# An antibody Fv against a bacterial four helix bundle protein

Our target is a bacterial four helix bundle protein: MGKQYTDLDVWKNSRSLANKIYEITKGFPKEEIFGLTSQMRRAGVSIPSNIAEGCGRQYSKDAIQFFFVARGSLYELETQLYIASDQGYISIDEITKCLEEVTKCKQLINGFIIYYKSLKARTTNND

Our starting Fv, numbered sequentially along each chain: VH: QVQLVQSGAEVRKPGASVKVSCKASGDSFSNAGYSWVRQAPGQGLEWMGGIIPFLGIINYAQAFQGRVTITANESTSTAYMELSSLRSEDTAIYYCARSDSFNWLMAYWGAGTLVTVSS VL: DIQMTQSPSTLSASIGDRVTITCRASEGIDDDLAWYQQKPGKAPKLLIYKASTLQSGAPSRFSGSGSGTDFTLTISSLQPDDFATYYCQQDYGEIVTFGGGTKLEIK

A model of the two together, with the target as the first chain:
Amino acid sequence: MGKQYTDLDVWKNSRSLANKIYEITKGFPKEEIFGLTSQMRRAGVSIPSNIAEGCGRQYSKDAIQFFFVARGSLYELETQLYIASDQGYISIDEITKCLEEVTKCKQLINGFIIYYKSLKARTTNND
Amino acid sequence: QVQLVQSGAEVRKPGASVKVSCKASGDSFSNAGYSWVRQAPGQGLEWMGGIIPFLGIINYAQAFQGRVTITANESTSTAYMELSSLRSEDTAIYYCARSDSFNWLMAYWGAGTLVTVSS
Amino acid sequence: DIQMTQSPSTLSASIGDRVTITCRASEGIDDDLAWYQQKPGKAPKLLIYKASTLQSGAPSRFSGSGSGTDFTLTISSLQPDDFATYYCQQDYGEIVTFGGGTKLEIK
């Protein structure tokens, strides 16, 4: 753990997902600027943001709470992807690719939580 | 059933480097922690460091920081440990070991790789 | 790093004896302690993890106890296959450390 959080696959993959959300929401109707577009972008950014914030915490127990928030935002985003597809804002191909990335991020976040639960001491990210 | 197959014995001169491999079979390679543990003749066990490939996590014991590099190749299911600036005191058996989870518990062990450092 | 001190370093015992090996951590590690058995010329083998949980395939005569800083490994009735060196190991933090080992010899 002597490395920066920006080296972590969980952060890199969630950052990539957030960027993909910005790309696909550019095509959403203007009526959604303060609706689904805004909500999806906020949820997408929240995932890597909370991972990074958890990595900045001194104790693993505190860090894990931020990882739970990141996971919650991922589920929120997943729901919003289905709603966007239901409205016809994204194609079947687009949602399929997004859901593959969502699945990868779920696996990474869950694995990262398991790892942090095994660490009952202080994290090394503040040395 | 997990099996860890290590590369063969190595002989090196002082000042050189050595890279030992550990090929995993059985279960998913990436979903575990892989540790490197050495044992000098007649001595106890010494953890050198480890990697959790799926999460991109690499930790080193302080005694080896700066001399050891631990890597993994997911496509070949192989973990590696490279030790540089070898000294005669580095003569030891080097084990790889694997956990069942994202931690450093060593549930499975390779047979070990003898590294001999002599002129 | 957390230091792990094992005692005794060598223990002589007879088949059928109850044997106890101790391990002390330099600071509290909750129950994040494992025990390994190593026979000459062989890789170590996991016996017990989380201080008291017996690894699948390990004989039921092995048991572990303790939490915090003081831990014990007990063999209830020593068998010929049990003569080996035993190591404790903490995985409480990001850095793993082993105890110095206890060599169990036939008397």

The structures and binding effects here are model predictions, and experiments might show something different.

## Where CDR-L3 meets the end of a helix

We begin in CDR-L3, changing light-chain aspartate 91 to arginine and glycine 93 to threonine. Asp91 only grazes target Ser118, and Gly93 grazes target Leu119 and Ala121.

It would seem that the pair leaves predicted affinity higher, so this mutant becomes the running best. Thr93 rests against target Ala121, while Arg91 stays peripheral. Light-chain Glu94 gains a salt bridge to target Arg122, and heavy-chain Trp104 a hydrogen bond to target Tyr115, though some contact with target Lys120 goes. The loop may be better seated, but we cannot credit either substitution alone.

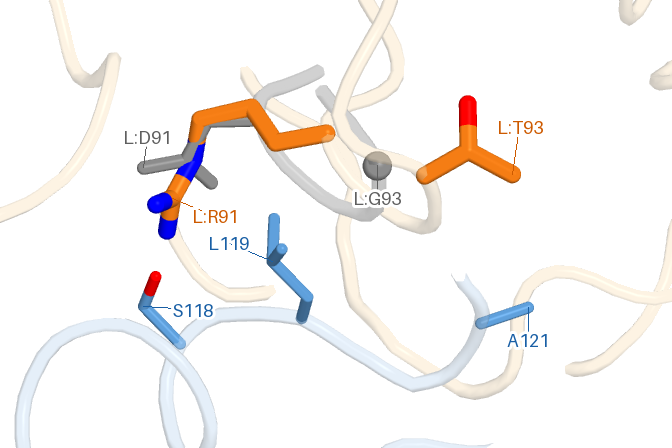
Light-chain aspartate 91 to arginine and glycine 93 to threonine, with old side chains gray, new ones orange, and target Ser118, Leu119 and Ala121 blue. In every panel, a dashed line is a polar contact in that particular model; a bond that most other predictions lack is treated as absent in the text.

## The heavy chain along the helix

Now take heavy-chain phenylalanine 54 to leucine. This CDR-H2 ring lies against target Gln107 and Leu108.

The entry here is a large predicted regression from the running best. Leucine reaches only Leu108, and heavy-chain Trp104 loses its hydrogen bond. Branched leucine may fit worse than a flat ring, though the contacts hardly explain so large a drop.

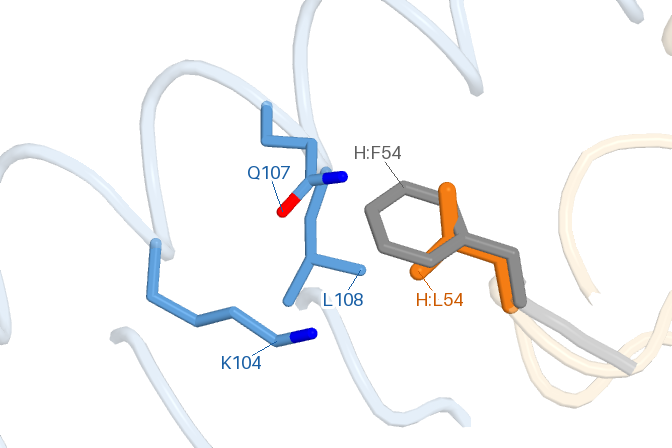
Heavy-chain phenylalanine 54 to leucine, beside target Lys104, Gln107 and Leu108.

Next door, we change heavy-chain leucine 55 to threonine. Leu55 covers target Leu108, Gly111 and Phe112.

This mutant gives a large loss in predicted affinity, and the complex cannot be placed reliably. A glycine leaves a shallow hollow on a helix, and threonine is probably too short and polar to fill it.

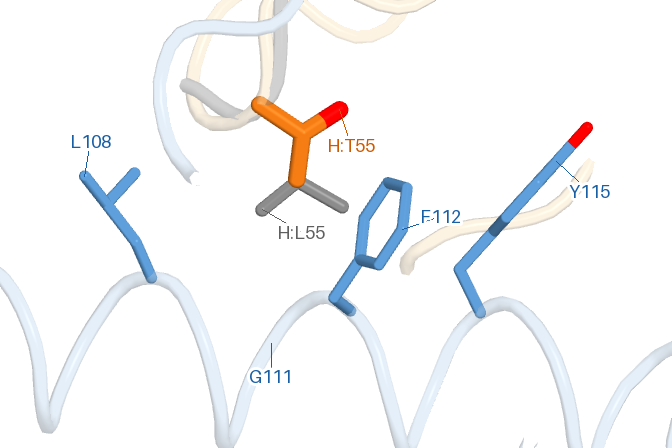
Heavy-chain leucine 55 to threonine, laid onto the earlier pose beside target Leu108, Gly111, Phe112 and Tyr115.

In CDR-H3, consider heavy-chain phenylalanine 102 to methionine. The ring touches target Gly111, Ile114 and Tyr115.

The substitution seems to leave predicted affinity about where it was, so we keep phenylalanine. Methionine holds Ile114 and Tyr115 but not Gly111, and heavy-chain Leu55 now reaches Tyr115. A flexible hydrophobic side chain can apparently stand in for the ring.

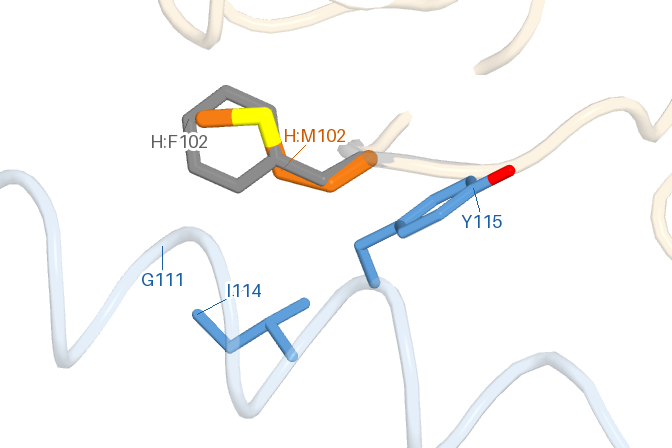
Heavy-chain phenylalanine 102 to methionine, beside target Gly111, Ile114 and Tyr115.

Back in CDR-H2, we try heavy-chain isoleucine 57 to tryptophan. Ile57 sits against target Phe112 and Tyr115.

We log a large predicted regression. Tryptophan keeps both partners, reaches target Lys3 and Leu8, and hydrogen-bonds to Tyr115. But light-chain Asp32 loses its salt bridge to target Lys120, and light-chain Glu94 a hydrogen bond to the backbone of target Thr123. Perhaps the bulky ring shifts the whole Fv, so that local gains cost contacts elsewhere.

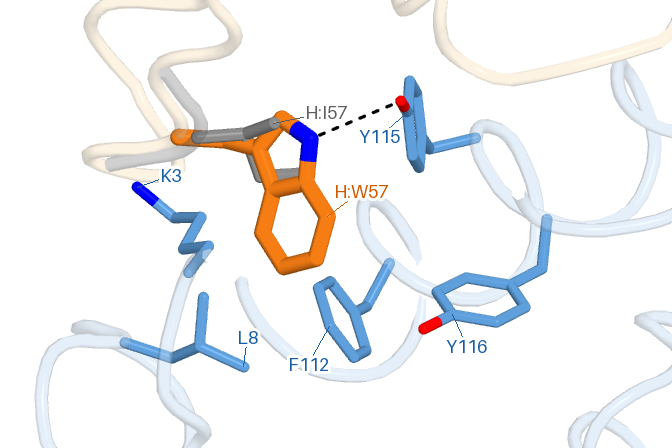
Heavy-chain isoleucine 57 to tryptophan, beside target Lys3, Leu8, Phe112, Tyr115 and Tyr116.

## CDR-L1 and its neighbors across the interface

Over in CDR-L1, we change light-chain aspartate 32 to tryptophan. Asp32 forms a salt bridge with target Lys120.

Predicted affinity shows a gain, and this mutant becomes the running best. Tryptophan lies across target Ser118, Leu119 and Lys120. Light-chain Asp30 takes over the salt bridge, and light-chain Lys50 no longer sits near the like-charged Lys120. Target Ser118 also gains a backbone hydrogen bond from light-chain Arg91 and contact with heavy-chain Asn103, while heavy-chain Leu55 leaves target Phe112. Lysine has a long hydrocarbon stem, and a nonpolar neighbor may suit it better here than a charge.

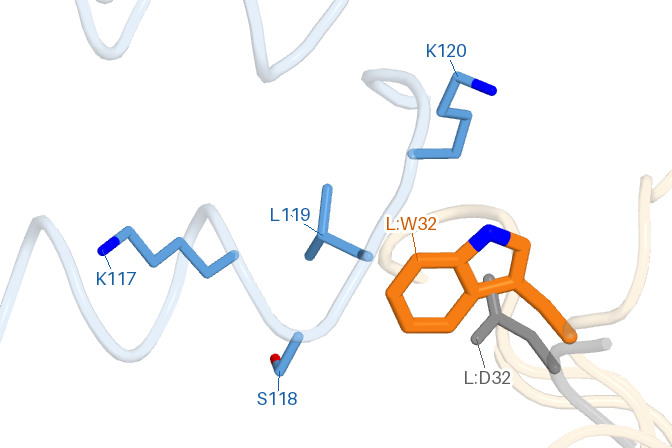
Light-chain aspartate 32 to tryptophan, beside target Lys117, Ser118, Leu119 and Lys120.

Now we pair heavy-chain phenylalanine 102 to leucine with light-chain tryptophan 32 to valine. Phe102 touches target Gly111, Ile114 and Tyr115, and Trp32 spans target Ser118 to Lys120.

It would seem that predicted affinity stays about level, and the running best stands. Leu102 keeps only Gly111, and Val32 only Lys120. The light-chain Asp30 salt bridge and Arg91 hydrogen bond go, while heavy-chain Leu55 picks up target Phe112 and Tyr115. Both sites may tolerate smaller hydrophobic residues.

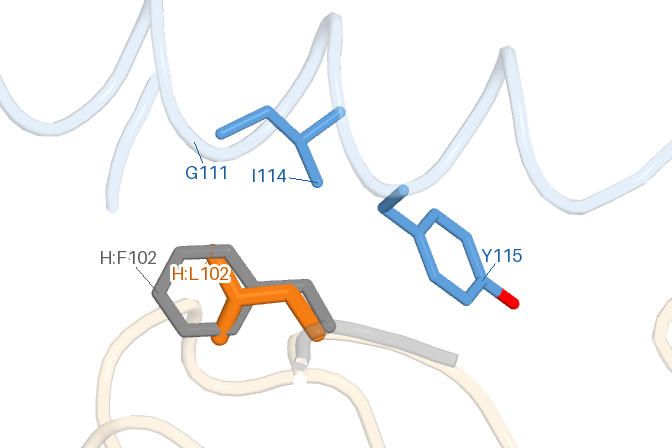
Heavy-chain phenylalanine 102 to leucine, beside target Gly111, Ile114 and Tyr115.

Next come heavy-chain phenylalanine 54 to leucine and light-chain glutamate 94 to leucine. Phe54 contacts target Gln107 and Leu108, and Glu94, in CDR-L3, salt-bridges to target Arg122.

Against the running best, this is a large predicted regression, with no dependable pose. Leucine cannot pair with arginine's charge, but Leu54 has already fared badly alone, so we cannot tell what losing Glu94 costs.

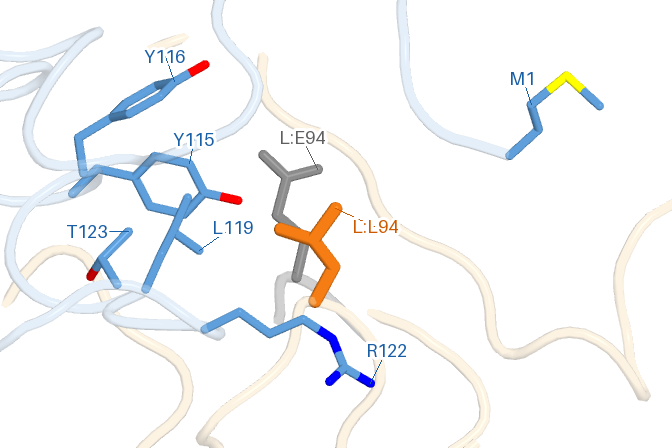
Light-chain glutamate 94 to leucine, beside target Met1, Tyr115, Tyr116, Leu119, Arg122 and Thr123.

Consider heavy-chain phenylalanine 54 to tryptophan with heavy-chain phenylalanine 102 to glutamine. The first ring meets target Gln107 and Leu108, the second target Gly111, Ile114 and Tyr115.

The mutant suffers a large loss in predicted affinity, and its placement is uncertain. Tryptophan may crowd the helix, or polar glutamine may suit the hydrophobic patch poorly; this pair cannot separate the two.

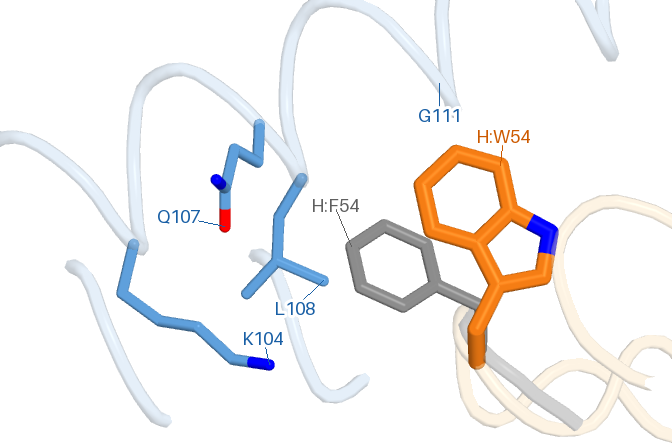
Heavy-chain phenylalanine 54 to tryptophan, beside target Lys104, Gln107, Leu108 and Gly111.

Here is light-chain tryptophan 32 to valine by itself, replacing the ring over target Ser118, Leu119 and Lys120.

Valine appears to leave predicted affinity roughly unchanged, and we keep tryptophan. Only the Lys120 contact remains, and the light-chain Asp30 salt bridge and Arg91 hydrogen bond vanish again. So the earlier gain probably owes more to replacing aspartate with something nonpolar than to those extra bonds.

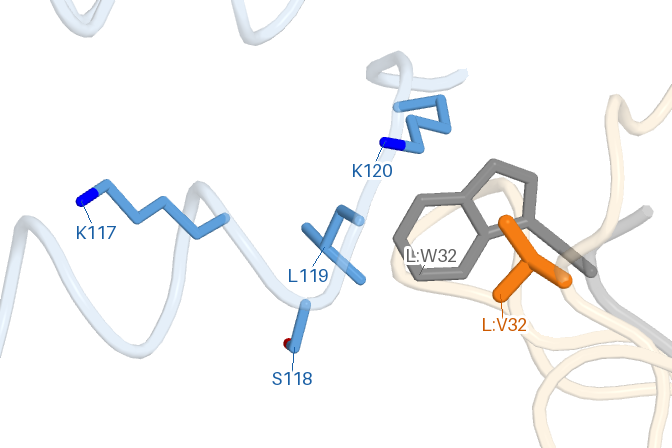
Light-chain tryptophan 32 to valine, beside target Lys117, Ser118, Leu119 and Lys120.

## CDR-H2 and its partner loops

We turn to heavy-chain leucine 55 to tyrosine. In the running best, Leu55 nestles against target Leu108 and Gly111.

The entry is a large predicted regression, without a trustworthy pose. With both a small polar residue and a large aromatic one faring badly, I infer a snug site that suits leucine's size and greasiness.

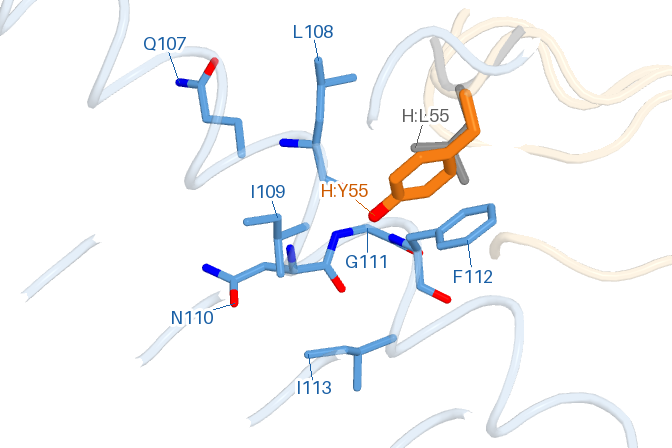
Heavy-chain leucine 55 to tyrosine, laid onto the earlier pose beside target Gln107 through Ile113.

Now we combine heavy-chain asparagine 59 to lysine with light-chain tyrosine 92 to leucine. Asn59, in CDR-H2, hydrogen-bonds to target Tyr115. Tyr92, in CDR-L3, lies against target Lys120 and Ala121 and bonds to them backbone to backbone.

Predicted affinity falls steeply, and no reliable pose emerges. Long, charged lysine may disrupt the Tyr115 hydrogen bond, or leucine may unsettle the backbone pairing. Either substitution could be responsible.

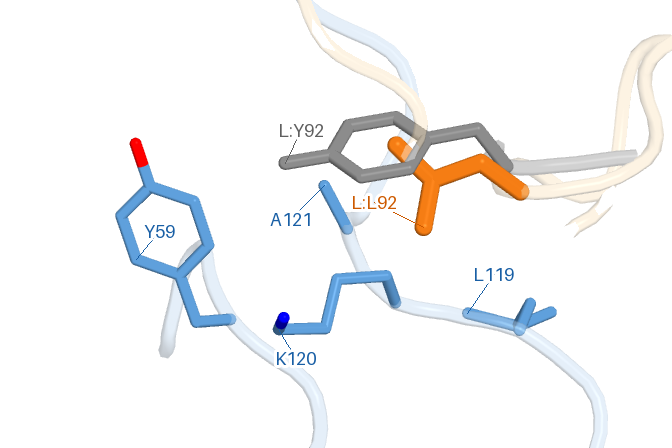
Light-chain tyrosine 92 to leucine, laid onto the earlier pose beside target Tyr59, Leu119, Lys120 and Ala121.

Take heavy-chain phenylalanine 54 to leucine with heavy-chain phenylalanine 102 to tyrosine. Again, Phe54 covers target Gln107 and Leu108, and Phe102 covers target Gly111, Ile114 and Tyr115.

It would seem that this pair leaves predicted affinity lower. Tyr102 preserves the ring's contacts and heavy-chain Leu55 regains target Phe112, but Leu54 touches only Gln107. That makes position 54 the likelier cause.

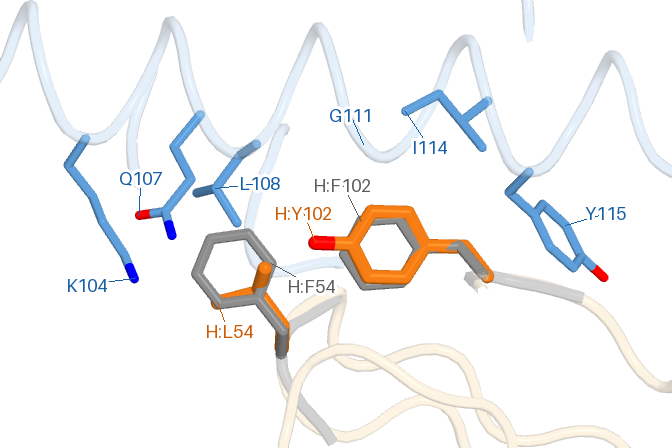
Heavy-chain phenylalanine 54 to leucine and phenylalanine 102 to tyrosine, beside target Lys104, Gln107, Leu108, Gly111, Ile114 and Tyr115.

Now comes heavy-chain phenylalanine 54 to leucine alone, replacing the ring on target Gln107 and Leu108 in the current running best.

We log a predicted regression, milder than in the earlier background. Leucine again keeps only Gln107. Since this resembles the double mutant, tyrosine at heavy-chain 102 is probably close to neutral.

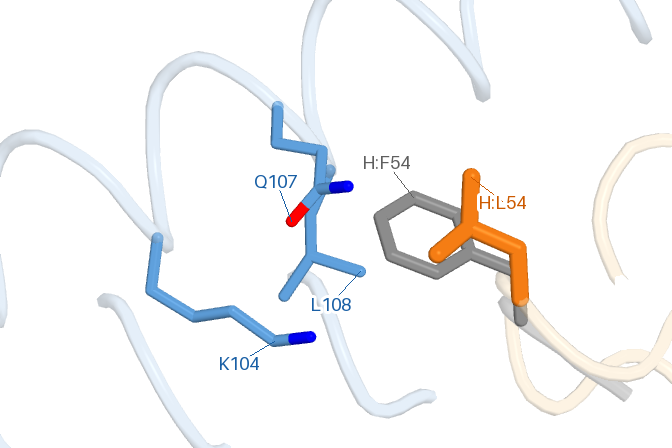
Heavy-chain phenylalanine 54 to leucine, beside target Lys104, Gln107 and Leu108.

What about heavy-chain phenylalanine 54 to glycine, with light-chain tyrosine 92 to methionine? Phe54 rests on target Gln107 and Leu108, and Tyr92 holds target Lys120 and Ala121.

Predicted affinity comes out near parity, and neither substitution is carried forward. Gly54 just brushes Leu108. Met92 keeps its contact and backbone bond with Lys120 but loses Ala121, and light-chain Asp30 settles against Lys120. The contacts do not explain why glycine passes where leucine does not. Glycine may relax the loop, or methionine may compensate, so we cannot call the ring essential.

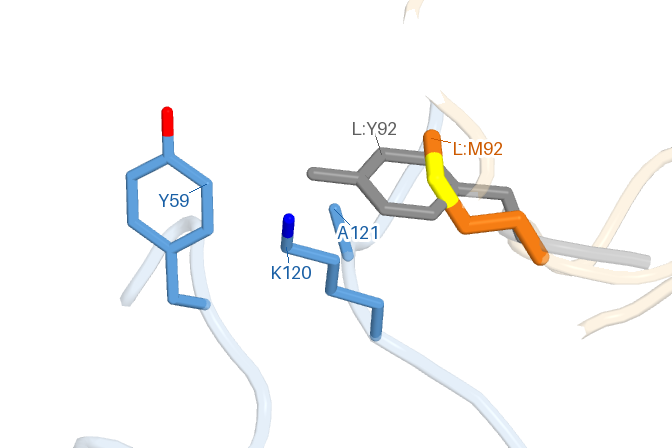
Light-chain tyrosine 92 to methionine, beside target Tyr59, Lys120 and Ala121.

Consider heavy-chain isoleucine 52 to valine with light-chain tryptophan 32 to methionine. Ile52, in CDR-H2, touches target Tyr115, and Trp32 spans target Ser118 to Lys120.

These seem to leave predicted affinity about where it was, so the running best stays. Val52 still reaches Tyr115, Met32 keeps Lys120, and heavy-chain Leu55 regains target Phe112. Hydrophobic character appears to matter more than exact size at both sites.

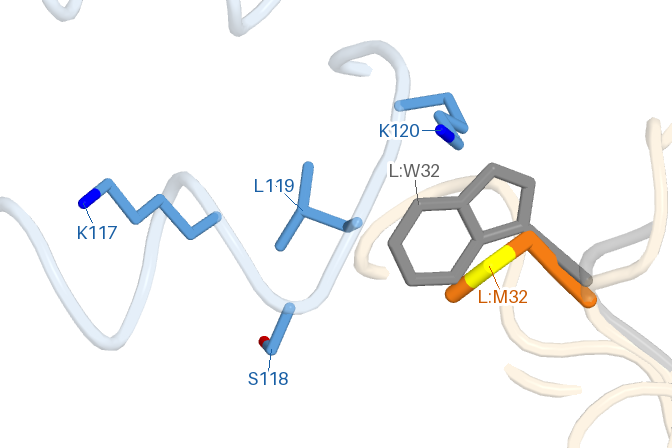
Light-chain tryptophan 32 to methionine, beside target Lys117, Ser118, Leu119 and Lys120.

## The whole interface

Our overall best carries light-chain aspartate 32 to tryptophan, aspartate 91 to arginine and glycine 93 to threonine. It is predicted to bind far better than the start, with moderate confidence in the interface.

Its sequence is: VH: QVQLVQSGAEVRKPGASVKVSCKASGDSFSNAGYSWVRQAPGQGLEWMGGIIPFLGIINYAQAFQGRVTITANESTSTAYMELSSLRSEDTAIYYCARSDSFNWLMAYWGAGTLVTVSS VL: DIQMTQSPSTLSASIGDRVTITCRASEGIDDWLAWYQQKPGKAPKLLIYKASTLQSGAPSRFSGSGSGTDFTLTISSLQPDDFATYYCQQRYTEIVTFGGGTKLEIK

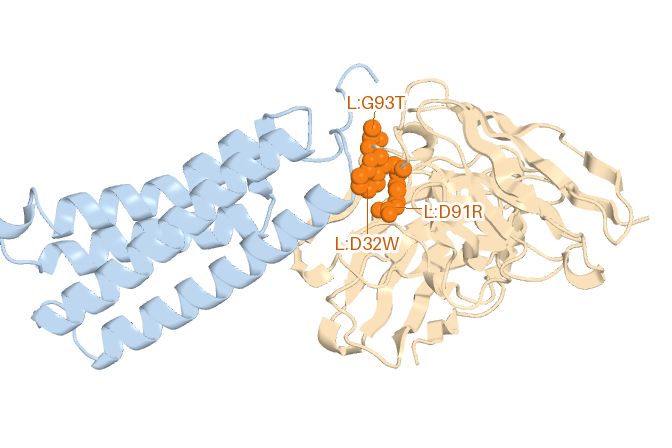
The final complex, with the target pale blue, the binder pale orange, and side chains that differ from the start as orange spheres.

So what does this target want? Along its helix from Gln107 to Tyr115, the predictions favor closely fitted hydrophobic residues: heavy-chain Phe54, Leu55 and Ile57. Heavy-chain Ile52, Asn59 and Trp104 surround target Tyr115, the latter two offering hydrogen bonds. Heavy-chain 102 is more forgiving, accepting methionine and probably leucine or tyrosine.

At the target's Ser118 to Arg122, the predictions favor a nonpolar residue at light-chain 32, whether tryptophan, valine or methionine, and light-chain Arg91 and Thr93 as a pair. The best design also keeps backbone pairing at light-chain 92 and an acid at light-chain 94 facing target Arg122, though neither is tested alone.

The predictions argue against leucine at heavy-chain 54, threonine or tyrosine at 55, and tryptophan at 57, and they caution against judging a substitution by how many contacts it adds.